The target is a Knr4/Smi1-like domain-containing protein from Actinomycetes.

Target sequence: MDSTSSEAIRGIRTVFEAVIAGGLRRESVVGATDAEIDTALAAQGVSGAPSAVREVLRLVGKFSGLWLTGSGFGVRAMTSAMKANALATLDTLPSHGIGDPASALVLVEHQAYEYHLIDGADLGQSDPPVWLVTEGETAIADAAWPSTTQWFRWAAPDISRFRERLEVLREVGKPHLPAWAEDIRL

Starting minibinder sequence: MLTYEQAKRMFKKEFSRAREESRESGESFRLVLENRLRDFEFFLRQEFGPEYRAYYPKLLEYLRRR

The two are predicted to dock like this:
């Protein structure tokens, strides 16, 4: 393992451990095995993952807990259908800057209109940029996160935000703890 | 049951918090808001059921114009 791969892996782990330290219960997530990751990659026609992406999936890729709640994310979501939908969304744009869409690795689908993906041209990088692709009136394709590590930090549950929502629930007359409260230290 | 006025107040807090978070972190307001609204919509669906769908598009559109 070379120094750029080691640095990418360390960056992902640093983000993860900061979220745990901030109050996410470690048992709320389950990492995927390398076999499960390779199956997801094969389903999308991708032979290898950037080191940062593999580490993300090793940490939270089987059961992602509060990571990207409400979105399709993780090895069970990374299907050929997800990729087909992402490419169809790209085709609705008049132009985009993605260099190799056919080889893209699609990480996230949110409600069939928003995708997070890695340009196939960047799969050789250890910590590549992540693209935001959307359709509809606000359609874009944009390399919104300069690195997978920055994307992972952005995607992380903000534990302070979840705690604030418990306060809001009490303010609107719903004092019972929601199910997701079990995933965080109060 | 969540009323429309309660939902509106919660949405206003989300926008206000997103602006604060954007200013403090340096991330774009659009990305910060996108992240907050994703898990907020999930939260509303889990806590209040499908009835929030009658409010959510109109309320989001209202707040984006401000």
């Amino acid at each position: 393992m070379d120094s750029t791969s080691s640095e990418a892996i360390r960056g992902i782990r640093t983000v993860f451990e900061a979220v745990i330290a901030g109050g996410l219960r470690r048992e709320s997530v389950v990492g995927a095995t390398d076999a499960e990751i390779d199956t997801a990659l094969a389903a999308q026609g991708v032979s290898g993952a950037p080191s940062a992406v593999r580490e993300v999936l090793r940490l939270v890729g089987k059961f992602s807990g509060l990571w990207l709640t409400g979105s399709g994310f993780g090895v069970r979501a990374m299907t050929s259908a997800m990729k087909a939908n992402a490419l169809a969304t790209l085709d609705t744009l008049p132009s985009h800057g993605i260099g190799d869409p056919a080889s893209a690795l699609v990480l996230v689908e949110h409600q069939a209109y928003e995708y997070h993906l890695i340009d196939g041209a960047d799969l050789g990088q250890s910590d590549p940029p992540v693209w935001l692709v959307t359709e509809g009136e606000t359609a874009i394709a944009d390399a919104a996160w300069p690195s997978t590590t920055q994307w992972f930090r952005w995607a992380a549950p903000d534990i302070s935000r979840f705690r604030e929502r418990l306060e809001v629930l009490r303010e609107v007359g719903k004092p019972h703890l929601p199910a997701w409260a079990e995933d965080i230290r109060l | 049951m969540l009323t429309y006025e309660q939902a509106k107040r919660m949405f206003k807090k989300e926008f206000s918090r997103a602006r604060e978070e954007s200013r403090e972190s340096g991330e774009s307001f659009r990305l910060v808001l996108e992240n907050r609204l994703r898990d907020f919509e999930f939260f509303l669906r889990q806590e209040f059921g499908p009835e929030y769908r009658a409010y959510y598009p109109k309320l989001l559109e209202y707040l984006r114009r401000r």

All structures and binding effects described here come from computation rather than measurement.

The first design modifies the starting binder through Arg9Gly, Glu14Gln, Leu31Val and Arg36Ala, and its predicted affinity falls sharply. In the starting binder, Glu14 forms a salt bridge with target Arg165, Leu31 rests against target Ala144 and Trp145, and Arg36 lies against target Arg161, while Arg9 has no stable contact. The variant cannot be placed reliably on the target. Lost charge pairing and packing may both contribute, and the starting sequence remains the baseline.

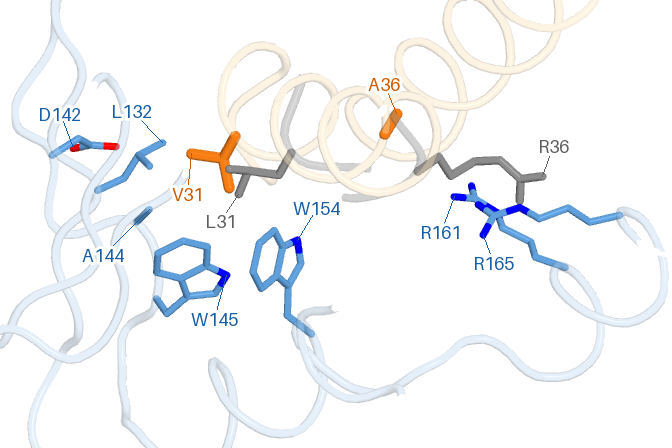
Leu31Val and Arg36Ala are shown near target Trp145, Trp154 and Arg161, with old side chains gray, new ones orange and target residues blue. In every panel, a dashed line is a polar contact in that particular model; the text goes by what most predictions agree on, which may be fewer bonds.

For the binder carrying Lys13Val, Leu31Trp, Phe42Tyr and Glu47Val, predicted association is on par with the baseline. Val13 gains contact with target Val168, and Tyr42 extends beyond target Thr69 to Gly70 and Trp180. However, Trp31 loses the leucine's packing and only grazes target Trp154, while Val47 gives up a backbone hydrogen bond with target Lys174. Gains and losses may cancel, and the mutations are not kept.

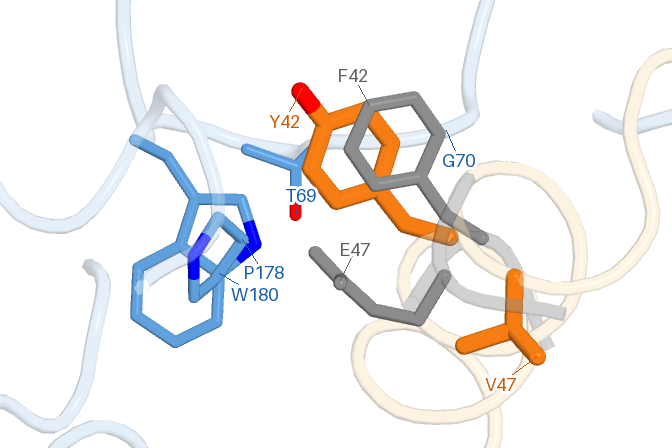
Phe42Tyr and Glu47Val are shown with target Thr69, Gly70, Pro178 and Trp180.

In the presence of Asn35Phe and Arg38Leu, modelled binding appears greatly diminished. Baseline Asn35 hydrogen-bonds to target Arg161 and the Trp154 backbone, while binder Arg38 bonds to target Ser71 and pairs with Glu114. Neither hydrophobic side chain can supply these polar interactions, which may explain why no dependable complex emerges.

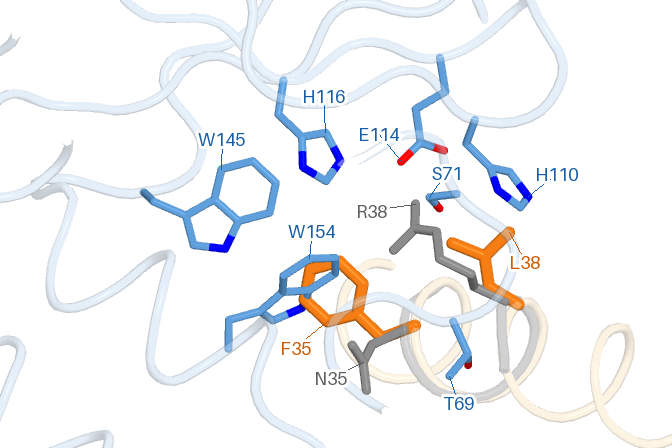
Asn35Phe and Arg38Leu are overlaid on the baseline pose near target Ser71, Glu114 and Trp154.

In the Arg45Tyr and Glu47Lys variant, predicted recognition of the target is much poorer. Baseline Arg45 only brushes target Gly70 and Gln111, and binder Glu47 makes a backbone hydrogen bond with target Lys174. A new lysine could be repelled there, but the variant's placement is uncertain and neither mutation is tested alone.

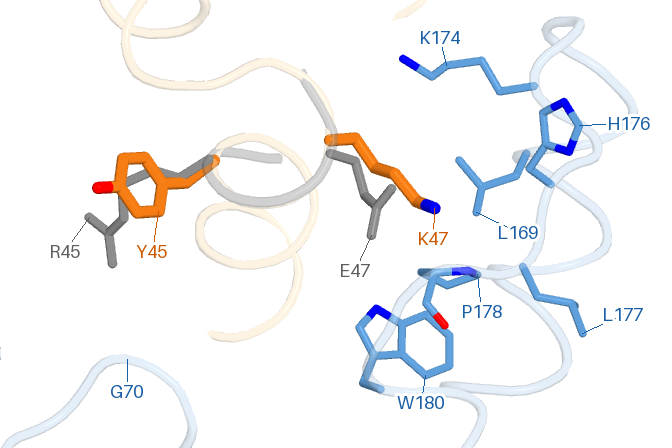
Arg45Tyr and Glu47Lys are overlaid on the baseline pose near target Gly70, Lys174 and Trp180.

Arg38Glu on its own is predicted to weaken the interaction with the target. The arginine lies against target Leu68 and His110 and forms a salt bridge with Glu114. No clear binding mode is found for the variant, plausibly because the mutation turns that attraction into repulsion between carboxylates.

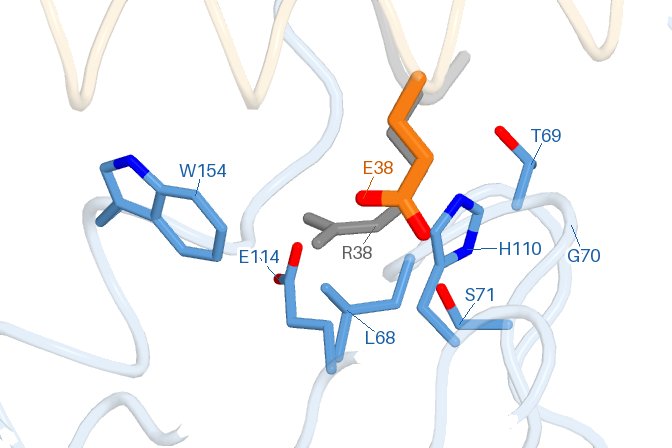
Arg38Glu is overlaid on the baseline pose beside target Leu68, Ser71, His110 and Glu114.

Our model estimates that Leu31Phe with Asp39Ala greatly diminishes binding. Baseline Asp39 pairs with target Arg161 and touches Phe162, while binder Leu31 fits against target Ala144 and Trp145. Alanine cannot form the salt bridge, and phenylalanine may crowd the leucine's site. The variant has no reliable bound structure, and either mutation could be responsible.

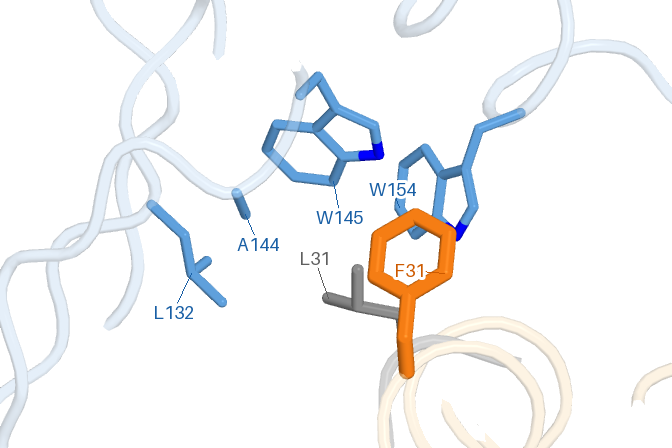
Leu31Phe is overlaid on the baseline pose among target Leu132, Ala144, Trp145 and Trp154.

When the binder is modified through Arg36Gln, its predicted affinity holds about steady. Glutamine still lies against target Arg161 and removes a positive charge from beside Arg161 and Arg165. Elsewhere, binder Glu14 gains a salt bridge to target Arg161, while binder Glu21 and Asn35 lose their bonds to it. The contacts seem to be redistributed without net benefit, and the baseline is unchanged.

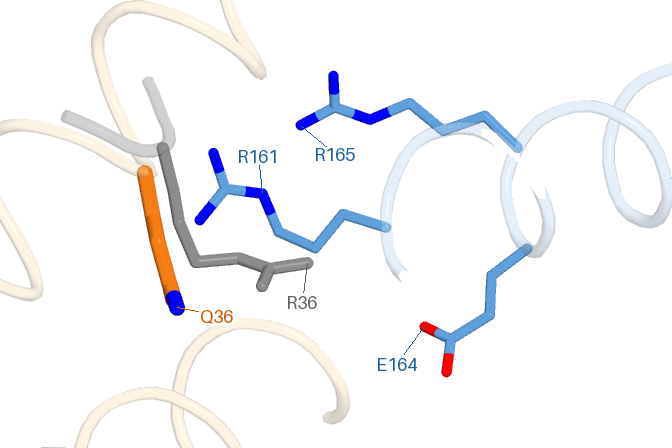
Arg36Gln is shown with target Arg161, Glu164 and Arg165.

For the binder carrying Arg17Glu, predicted association is strongly favored over the baseline. This position on the first helix trades a salt bridge with target Glu164 for a like-charge approach, so the local contacts do not explain the gain. Binder Glu47 acquires a hydrogen bond to target Trp180, but that bond also appears with the neutral Arg36Gln. Arg17Glu is carried into the new baseline.

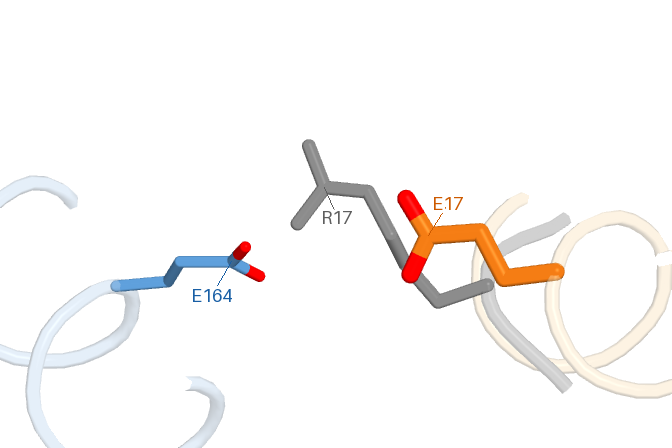
Arg17Glu is shown beside target Glu164.

In the presence of Leu31Ile, Arg38Phe, Asp39Glu and Glu41Ser, computed binding appears much weaker. Ile31 preserves the leucine's contacts, and Glu39 forms salt bridges with target Arg161 and Arg165. Phe38 still meets target Leu68 and His110 but loses the polar bonds to Ser71 and Glu114, and the short Ser41 loses the hydrogen bond to target Gln111. These polar losses are a possible cause, although no mutation is isolated. None is retained.

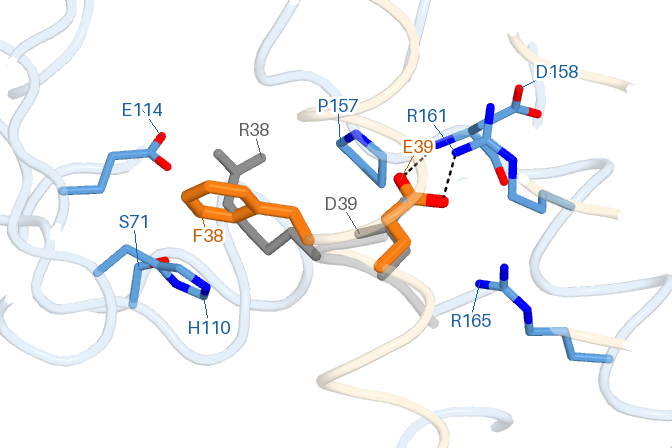
Arg38Phe and Asp39Glu are shown with target His110, Glu114, Arg161 and Arg165.

In the variant with Glu34Lys, Arg38Tyr, Glu41Lys and Tyr52Met, predicted recognition is better. Lys34 replaces a like-charge approach to target Glu114 with a salt bridge and reaches Leu132. Binder Tyr38 settles against target Leu68, His110 and Trp154 and hydrogen-bonds to Glu114 and His116, combining a ring with the hydroxyl that phenylalanine lacks. Binder Lys41 bonds to target His110 and Tyr113 as well as Gln111, while position 52 has no stable contact before or after. All four mutations enter the baseline, with the gain belonging to the set.

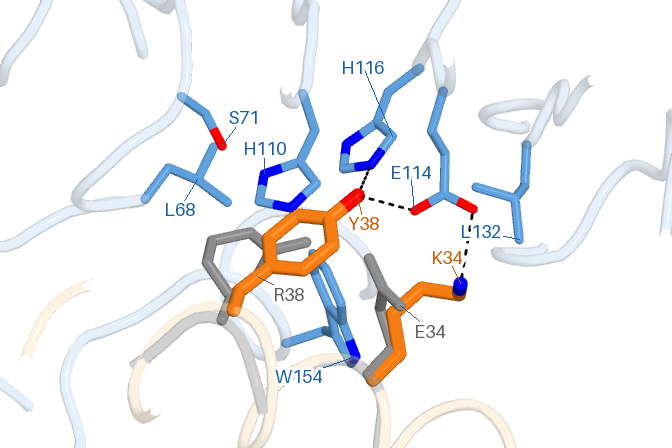
Arg38Tyr and Glu34Lys are shown with target His110, Glu114, His116, Leu132 and Trp154.

The main point about Phe42Leu is that it greatly weakens the modelled interaction. Binder Phe42, on the second helix, rests on target Thr69, and with leucine the binder finds no convincing placement. Since tyrosine is tolerated in an earlier combination, this site probably needs a broad aromatic face more than hydrophobicity alone.

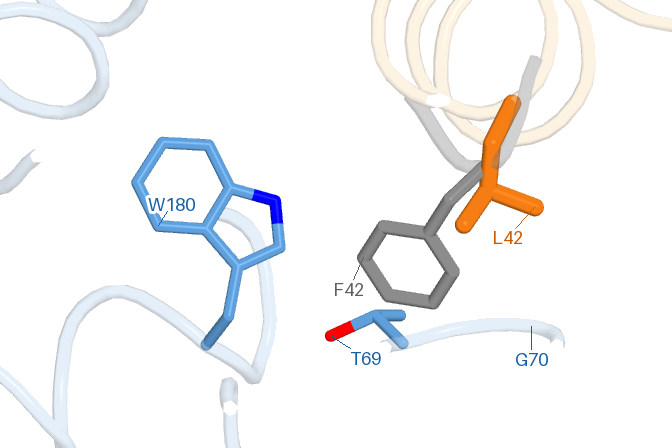
Phe42Leu is shown with target Thr69, Gly70 and Trp180.

Our model estimates that Lys8Leu with Lys34Leu boosts binding. Leu34 gives up the salt bridge to target Glu114 but adds Trp145 to its contacts with Leu132 and Trp154, a nonpolar patch suited to leucine. Binder Lys41 also gains packing against target His110 and Gln111. Position 8 stays out of steady contact, making Leu34 the likelier, though unproven, contributor. Both mutations join the baseline.

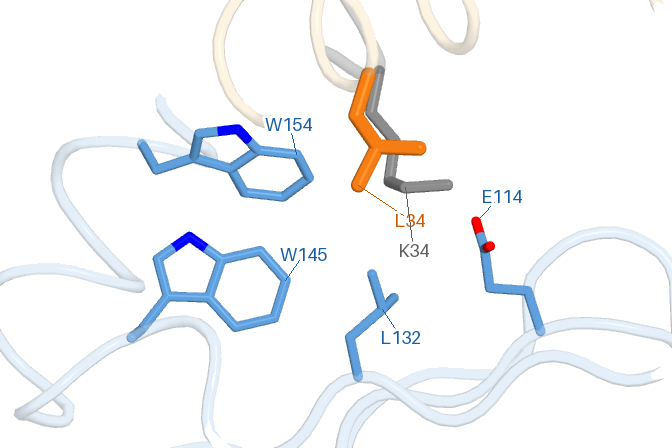
Lys34Leu is shown with target Glu114, Leu132, Trp145 and Trp154.

With the binder modified through Phe48Trp, its expected affinity falls. Phe48 sits against target Val172 and Lys174, whereas tryptophan keeps no stable contact. The larger ring seems to fit this site poorly, and phenylalanine stays.

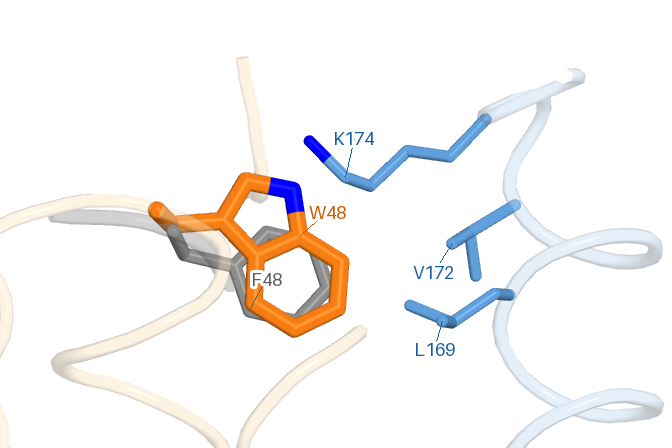
Phe48Trp is shown with target Leu169, Val172 and Lys174.

For the binder carrying the reversion Tyr38Arg, predicted association is disfavored relative to the baseline. Arginine keeps contact with target Leu68 and His110 but loses the packing against Trp154 and the hydrogen bonds to Glu114 and His116. Its original salt bridge does not return. This single mutation supports a contribution from Tyr38 itself in the current background, and tyrosine is retained.

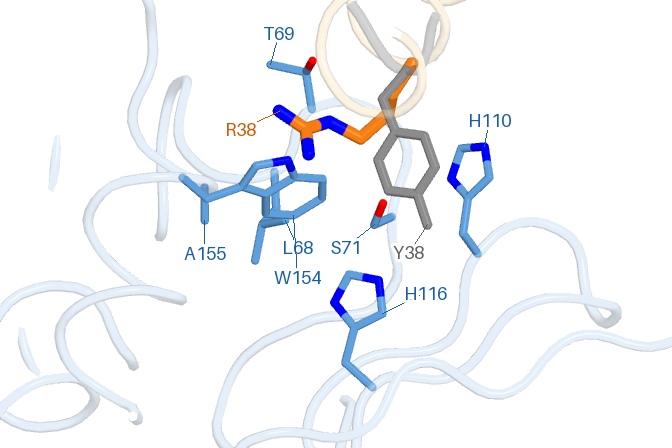
Tyr38Arg is shown with target Leu68, His110, His116 and Trp154.

In the presence of Asn35Trp, modelled binding appears severely diminished. Asn35 lies against target Trp154 and links its backbone to target Arg161 through hydrogen bonds. The variant yields no trustworthy complex, as with the earlier design containing Asn35Phe, suggesting that a bulky ring cannot replace the small amide.

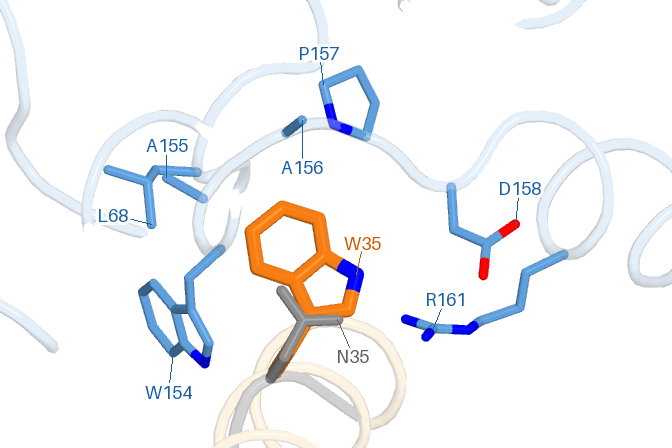
Asn35Trp is overlaid on the baseline pose near target Trp154, Ala155, Asp158 and Arg161.

The best design overall carries Lys8Leu, Arg17Glu, Glu34Leu, Arg38Tyr, Glu41Lys and Tyr52Met. It is predicted to bind far better than the starting binder, and its interface is modelled with confidence.

Final sequence: MLTYEQALRMFKKEFSEAREESRESGESFRLVLLNRLYDFKFFLRQEFGPEMRAYYPKLLEYLRRR

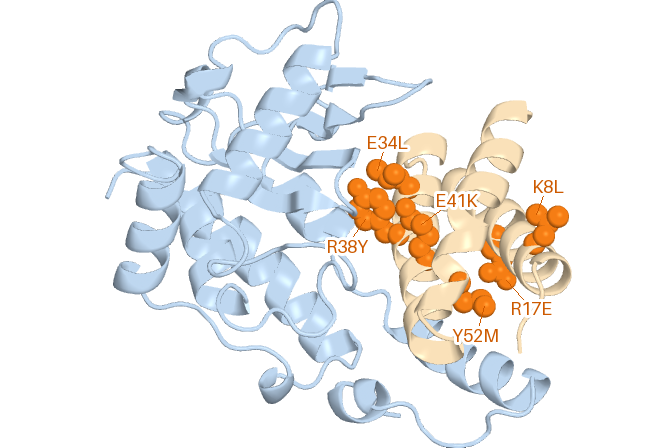
The final complex is shown with the target pale blue, the binder pale orange and the side chains that differ from the start as orange spheres.

The predictions favor an interface carried mainly by the binder's second helix. Leucines at positions 31 and 34 suit the nonpolar patch around target Trp145 and Trp154, and a small amide at 35 bonds to the Trp154 backbone. Tyrosine at 38 combines ring packing with hydrogen bonds to target Glu114 and His116, while phenylalanines at 42 and 48 cover target Thr69 and Val172, respectively. An acid at 39 facing target Arg161 and Arg165, and lysine at 41 near target Gln111, also fit, although these positions, like 31 and 34, are varied only in combinations. On the first helix, glutamate at 17 is strongly favored over arginine, for reasons the contacts do not reveal.

The predictions argue against a bulky aromatic at binder position 35, a negative charge at 38, leucine in place of the ring at 42 and tryptophan at 48.